# Nanobody mutations against a Devosia DUF559 domain-containing protein

The target is a DUF559 domain-containing protein from Devosia.

Target sequence: MPPAEARLWNYLRSLKEQGFRFRRQVQLGPYYVDFGCHHPKLVIEVDGETHFTPEAIAYDNRRSELIRREGYRIARYSNLDIRDNLEGVATHLAAVLAALPPPLIPPHKGEGDDGTAASAATGF

Starting nanobody sequence: QVQLVESGGGSVQAGGSLRLSCAASGQTSSIDAFGWFRQAPGKEREGVAALGATVGPTYYADSVKGRFTVSLDNAKNTVYLQMNSLKPEDTALYYCAASVYYITFSFSGSGYDYWGQGTQVTVSA

Modelled complex:
């Protein structure tokens, strides 16, 4: 794994203690993404260069449309920013995660029917 | 396809204020991030401010923190850059940029797919 991607991955793994479970090389339809989290639905990609041809731009747009139709948002960070300013990238990502819908809490096995203060939302 | 048109540039004396506008048109509902950039003659283009269109924080370059404010009017699809306490070093061509489908943070301009033509800001001593 390239050094910039390894640095980002180590940070993402540390977020598990806050309830965010990222995975590497996640498949979404016919596409693979660098990192993905299901709750909240967030894709994170390391982007090394801009797209230079109309065909490459069109391909990236179709891929991104599919990912968004699956309910995911996409965050992209450059190799240079990850290498040279990981602290800024991490701060930005934390703000993105805080602004997205919070993770759904699965119902407790023995307490799912306790309806008083319990949230009605389940999803995982 | 998104089009961006900047306006509001001009000449002011040091200490003055200007407000730049960036009007977005086209498929604006797909925009996830805006940025303001500037390029002085003989210098590389640099990021000034970045703002999420729906989610994500606002960021400023250190050289403009406390003097510049970026905001978004969703009803008008217009991003503003309020520039106060202007300095001669702020003289540059100012660009608006947008990212479609991606929440991004970059002062190099990487990740922004759509760019305006720029509006000139000139600050005299």
């Amino acid at each position: 794994m390239p050094p910039a991607e390894a640095r980002l991955w180590n940070y993402l793994r540390s977020l598990k203690e806050q309830g965010f479970r990222f995975r590497r090389q996640v498949q979404l339809g016919p596409y693979y993404v660098d990192f993905g989290c299901h709750h909240p639905k967030l894709v994170i990609e390391v982007d090394g260069e801009t797209h230079f041809t109309p065909e490459a731009i069109a391909y990236d747009n179709r891929r991104s449309e599919l990912i968004r139709r699956e309910g995911y948002r996409i965050a992209r960070y450059s190799n240079l920013d990850i290498r040279d300013n990981l602290e800024g990238v991490a701060t930005h990502l934390a703000a993105v995660l805080a602004a997205l819908p919070p993770p759904l809490i699965p119902p407790h096995k023995g307490e799912g029917d306790d309806g008083t203060a319990a949230s009605a939302a389940t999803g995982f | 396809q998104v089009q961006l048109v900047e306006s509001g540039g001009g000449s002011v004396q040091a200490g003055g204020s200007l407000r730049l506008s960036c009007a977005a048109s086209g498929q604006t509902s797909s925009i996830d991030a805006f940025g303001w950039f500037r390029q002085a003659p003989g210098k590389e283009r640099e990021g000034v401010a970045a703002l999420g269109a729906t989610v994500g924080p606002t960021y400023y370059a250190d050289s403009v923190k406390g003097r510049f404010t970026v905001s978004l009017d969703n009803a008008k699809n217009t991003v503003y850059l309020q520039m106060n306490s202007l300095k001669p070093e702020d003289t540059a061509l100012y660009y608006c940029a947008a990212s479609v489908y991606y929440i991004t943070f970059s002062f190099s301009g990487s990740g922004y797919d759509y760019w305006g033509q720029g509006t000139q800001v000139t600050v005299s001593a």

Structures and outcomes alike are computed rather than measured, with each effect drawn from a comparison of predicted interfaces.

## Tyr101 to Gln

Introduced into the starting nanobody, Tyr101 to Gln produces a loss in predicted binding. This CDR3 tyrosine lies against Asn61, Ser64, Glu65 and Arg68 on a target helix and hydrogen-bonds to Glu65. Glutamine cannot be placed reliably, which suggests that a polar group alone does not replace the ring. The parent sequence, meaning the best design so far, is unchanged.

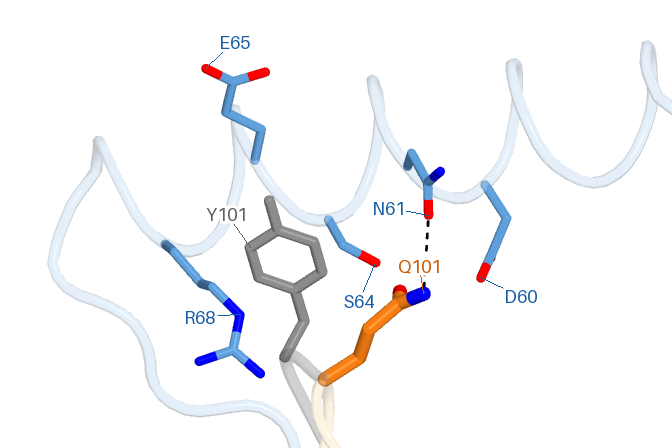
Tyr101 to Gln, with the old side chain in gray, the new one in orange, and target Asp60, Asn61, Ser64, Glu65 and Arg68 in blue. The close-ups each come from a single predicted structure, whose polar contacts are dashed; the description keeps to bonds found in a majority of the models.

## Thr54 to Trp

When Thr54 to Trp is made in CDR2, predicted affinity rises sharply. Threonine hydrogen-bonds to target Arg73, whereas tryptophan rests against Arg73, Val96, Ala99 and Leu100. The broad indole probably gains by covering this largely nonpolar patch. Nearby, binder Val55 moves from target Ala99 to Ala95 and Val96, and binder Ile103 from target Arg73 to His92. This design becomes the parent sequence.

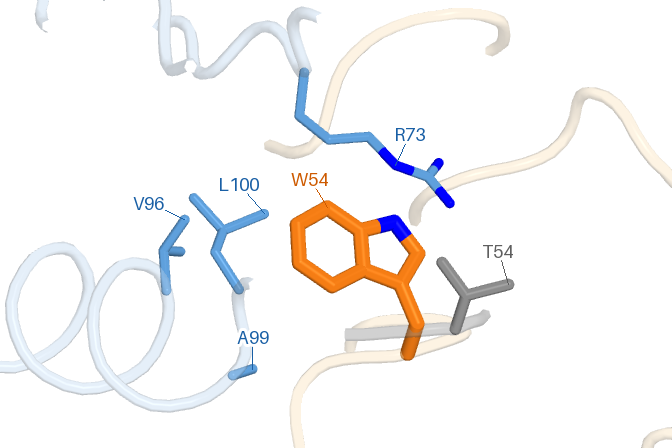
Thr54 to Trp, with target Arg73, Val96, Ala99 and Leu100.

## Ile103 to Phe

The Ile103 to Phe variant is predicted to be detrimental. Both residues make backbone hydrogen bonds from CDR3 to the target strand at Ile74 and Arg76, and both touch target Ala75 and Val96. Phenylalanine, however, exchanges target His92 for Arg73, and binder Val55 loses target Val96. The ring may fit this space less well than a compact, branched side chain.

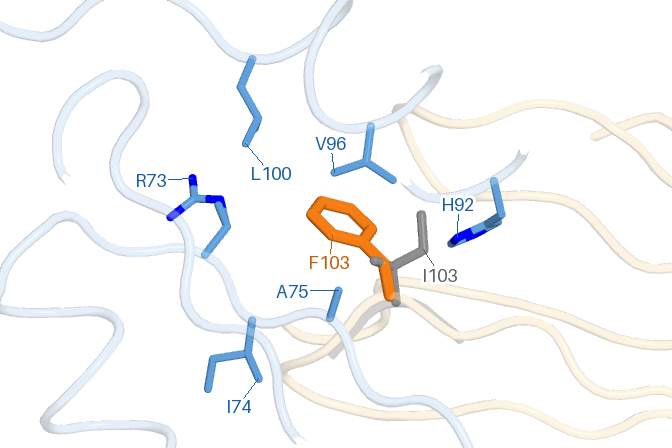
Ile103 to Phe, with target Arg73, Ile74, Ala75, His92, Val96 and Leu100.

## Tyr101 to Asn

In the parent sequence, Tyr101 to Asn produces a large loss in modelled binding. Tyrosine covers target Asn61, Ser64 and Glu65 and hydrogen-bonds to Glu65, while asparagine has no well-defined position. Its short amide probably cannot span the same stretch of helix.

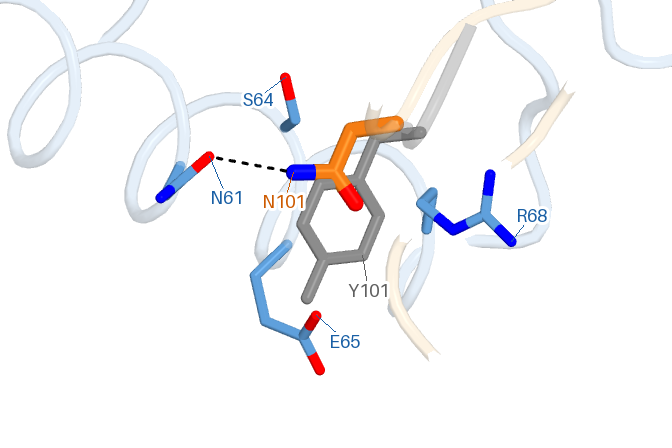
Tyr101 to Asn, with target Asn61, Ser64, Glu65 and Arg68.

## Tyr101 to Thr

With Tyr101 to Thr in the binder, expected affinity falls steeply. Threonine only grazes target Ser64 and Arg68, giving up the ring's packing and the hydrogen bond to Glu65. A new hydrogen bond from binder Tyr102 to target Asp60 does not appear to compensate.

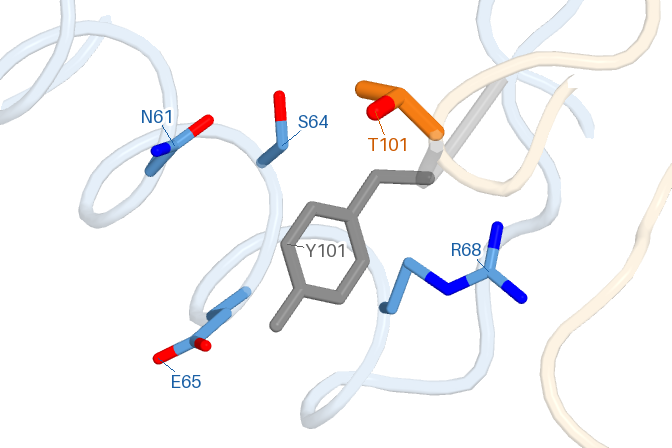
Tyr101 to Thr, with target Asn61, Ser64, Glu65 and Arg68.

## Trp54 to Ile

The Trp54 to Ile design is computed to be strongly detrimental. Isoleucine finds no reliable placement where tryptophan covers target Arg73, Val96, Ala99 and Leu100. Hydrophobic character alone therefore seems insufficient for this patch.

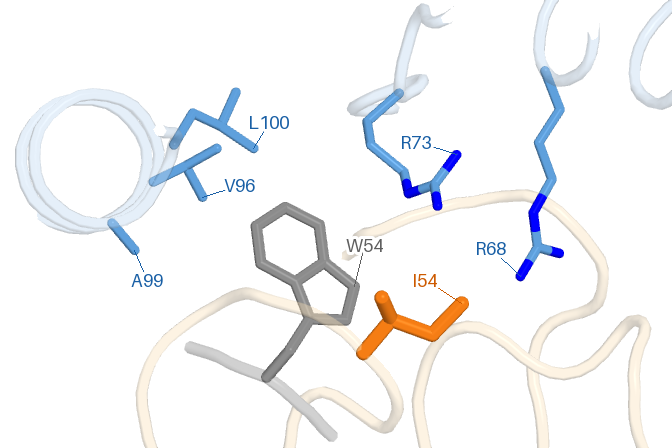
Trp54 to Ile, with target Arg68, Arg73, Val96, Ala99 and Leu100.

## Thr104 to Ile

Introduced into CDR3, Thr104 to Ile reduces predicted binding. Threonine hydrogen-bonds to the backbone of target Arg76, while isoleucine, which has no hydroxyl, bonds only through its own backbone to target His92. Binder Trp54 also loses target Ala99. The hydroxyl may help hold the loop against the target strand.

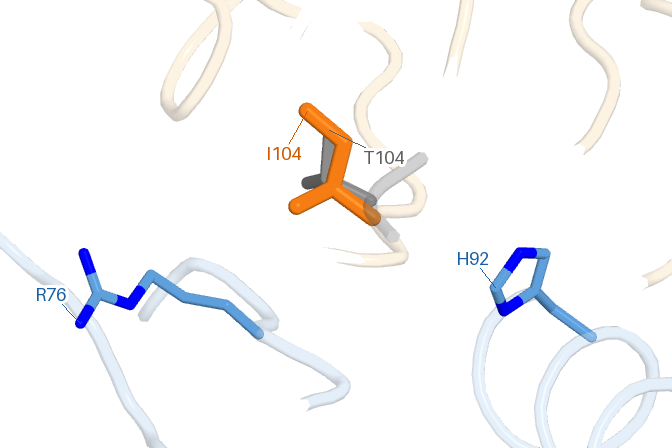
Thr104 to Ile, with target Arg76 and His92.

## Asp32 to Glu

When Asp32 to Glu is made in CDR1, modelled affinity falls. Both acids form salt bridges with target Arg68 and Arg73, so charge pairing does not explain the result. Binder Tyr102 gains contacts while binder Ile103 loses target His92, hinting that the longer side chain disturbs the seating of CDR3.

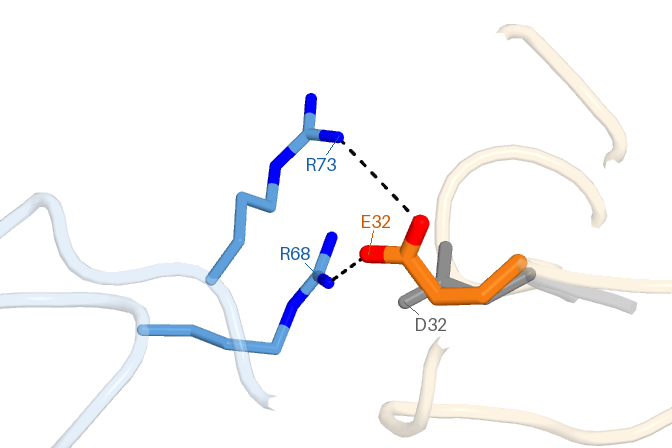
Asp32 to Glu, with target Arg68 and Arg73.

## Asp32 to Pro

The prediction for Asp32 to Pro is strongly unfavorable. Proline cannot reproduce the salt bridges to target Arg68 and Arg73, and its placement is uncertain. The missing charge is a likely cause, and proline may also distort the CDR1 backbone.

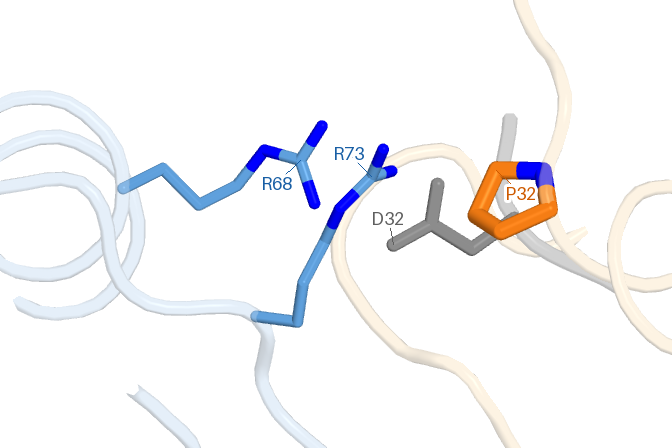
Asp32 to Pro, with target Arg68 and Arg73.

## Ser30 to Gly

Placed in the parent sequence, Ser30 to Gly produces a large loss in computed binding. Either residue only brushes target Arg68, so direct contacts offer no explanation. The binder shifts on the target, with its Trp54 losing target Ala99 and its Ile103 losing target Ala75. Added flexibility in CDR1 is one possible cause.

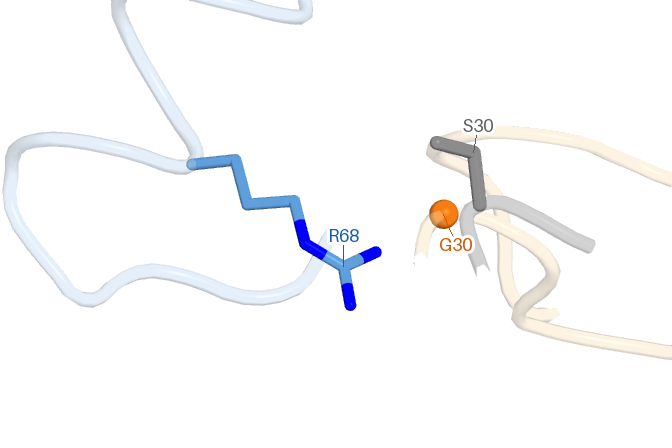
Ser30 to Gly, with target Arg68.

## Trp54 to Tyr

When the binder carries Trp54 to Tyr, predicted affinity drops sharply. Tyrosine makes only glancing contact with target Arg68 and Arg73, and the packing against Val96, Ala99 and Leu100 is lost. A smaller, more polar aromatic group apparently cannot stand in for the indole.

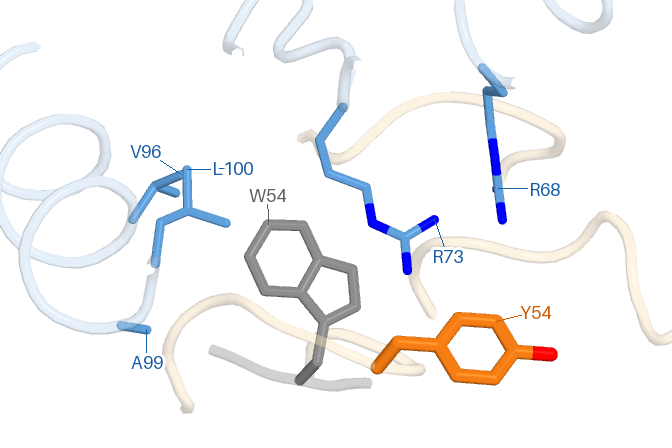
Trp54 to Tyr, with target Arg68, Arg73, Val96, Ala99 and Leu100.

## Asp32 to Tyr

The Asp32 to Tyr variant is modelled as strongly detrimental. An acid paired with target Arg68 and Arg73 gives way to a bulky, neutral residue with no settled position. Tyrosine and proline both cost more than glutamate, which supports a need for negative charge here.

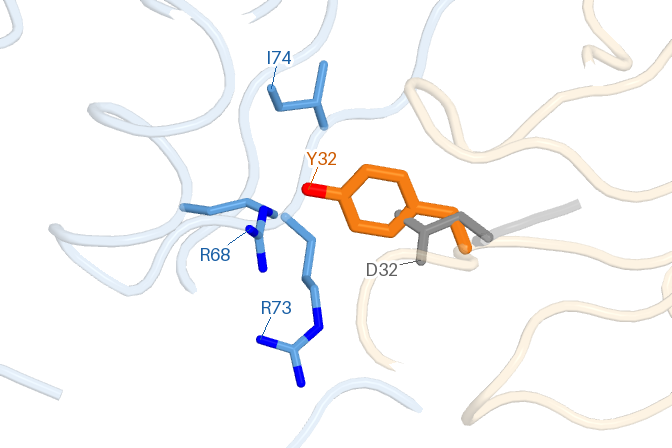
Asp32 to Tyr, with target Arg68, Arg73 and Ile74.

## Trp54 to Ser

Introduced into the parent sequence, Trp54 to Ser lowers predicted binding. Serine hydrogen-bonds to target Arg73 but gives up the packing on Val96, Ala99 and Leu100. The binder shifts, bringing its Val55 against target Arg73 and Leu100. This partial replacement may explain why serine costs less than isoleucine or tyrosine.

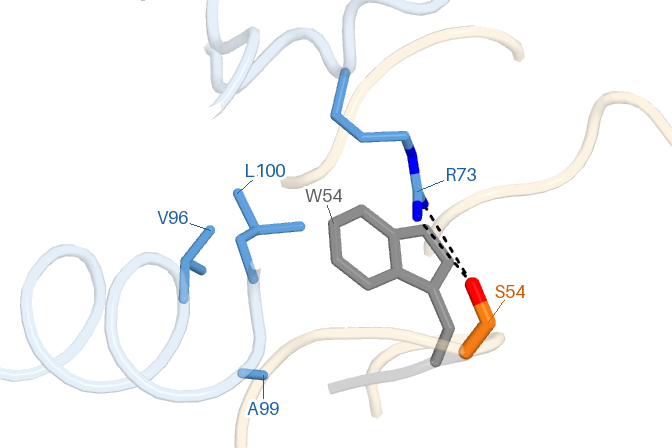
Trp54 to Ser, with target Arg73, Val96, Ala99 and Leu100.

## Gly56 to Ala

When Gly56 to Ala is made in CDR2, predicted affinity rises. Neither residue touches the target consistently, so contacts do not account for the gain. Alanine restricts backbone motion and may steady the loop that carries binder Trp54 and Val55. This design, with both Trp54 and Ala56, becomes the parent sequence.

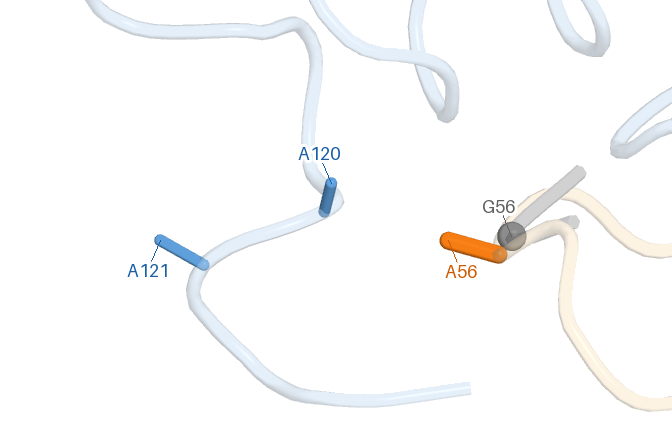
Gly56 to Ala, with target Ala120 and Ala121.

## Tyr101 to Ser

The Tyr101 to Ser design is predicted to be strongly detrimental. Serine has no dependable position at the target helix, where tyrosine contacts Asn61, Ser64, Glu65 and Arg68. As with threonine, a hydroxyl on a short side chain seems to lack the necessary reach and surface.

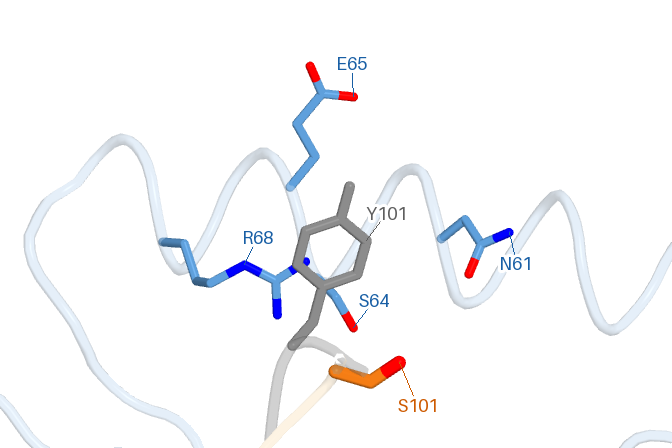
Tyr101 to Ser, with target Asn61, Ser64, Glu65 and Arg68.

## Tyr102 to Arg

Introduced into CDR3, Tyr102 to Arg produces a loss in expected binding. Arginine keeps tyrosine's packing against target Ile74 and Arg76, and adds a salt bridge to Asp60 and hydrogen bonds to Asn61 and Ser64. However, it also puts positive charge beside target Arg76, while binder Trp54 loses target Val96 and binder Ser106 loses target Asp81. Repulsion and these losses plausibly outweigh the new polar contacts.

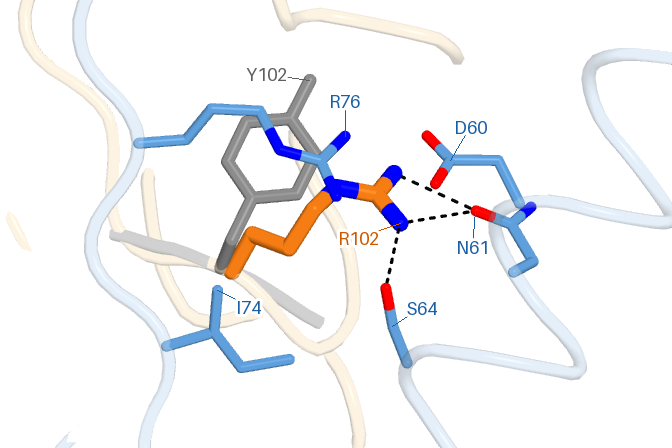
Tyr102 to Arg, with target Asp60, Asn61, Ser64, Ile74 and Arg76.

## Tyr102 to Gly

With Tyr102 to Gly in the binder, computed affinity falls steeply. Glycine scarcely reaches target Ile74 and Arg76, where the ring rests in the parent sequence, and binder Trp54 loses target Val96 and Ala99. The penalty exceeds that of arginine, suggesting that side-chain packing on this strand matters.

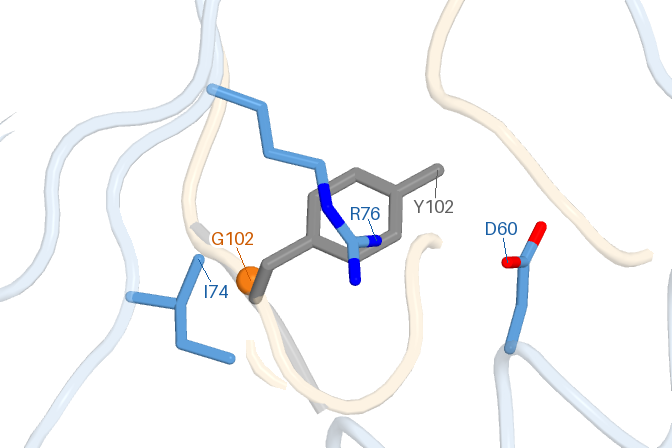
Tyr102 to Gly, with target Asp60, Ile74 and Arg76.

## Trp54 to Met

The prediction for Trp54 to Met is strongly unfavorable. Methionine only skims target Arg73 and does not take over tryptophan's contacts with Val96, Ala99 and Leu100. A flexible nonpolar chain appears to be a poor substitute for a broad, rigid ring system.

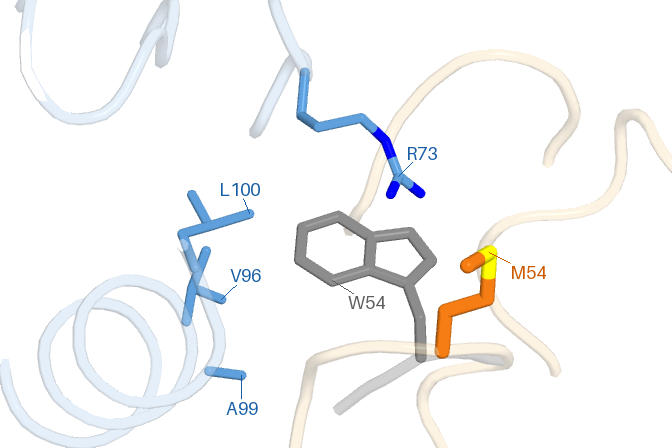
Trp54 to Met, with target Arg73, Val96, Ala99 and Leu100.

## Thr54 to Trp with Gly56 to Ala

The best design carries the mutations Thr54 to Trp and Gly56 to Ala. It is predicted to bind far better than the starting nanobody, and its interface is modelled with confidence.

Final sequence: QVQLVESGGGSVQAGGSLRLSCAASGQTSSIDAFGWFRQAPGKEREGVAALGAWVAPTYYADSVKGRFTVSLDNAKNTVYLQMNSLKPEDTALYYCAASVYYITFSFSGSGYDYWGQGTQVTVSA

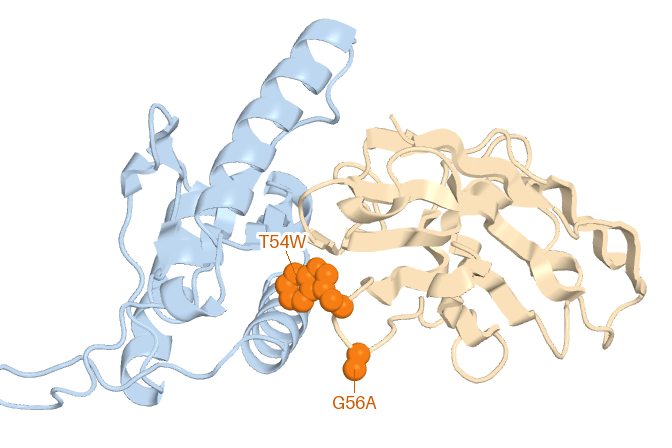
The final complex, with the target in pale blue, the binder in pale orange, and binder Trp54 and Ala56 side chains as orange spheres.

The predictions favor a binder with tryptophan at position 54, covering target Arg73, Val96, Ala99 and Leu100, and alanine rather than glycine nearby at 56. In CDR3, they favor tyrosine at 101 against the target helix around Glu65, and tyrosine at 102 against target Ile74 and Arg76. Binder Ile103 pairs its backbone with that same strand, and the hydroxyl of binder Thr104 bonds to it. In CDR1, they favor serine at 30 and the short acid aspartate at 32, which retains its salt bridge to target Arg68 in the final design.

The predictions argue against smaller side chains at binder positions 54 and 101, arginine at 102, phenylalanine at 103, and removal of the charge at 32 or the hydroxyl at 104. Glycine is disfavored at 30, 56 and 102, so even loop positions that hardly meet the target deserve care.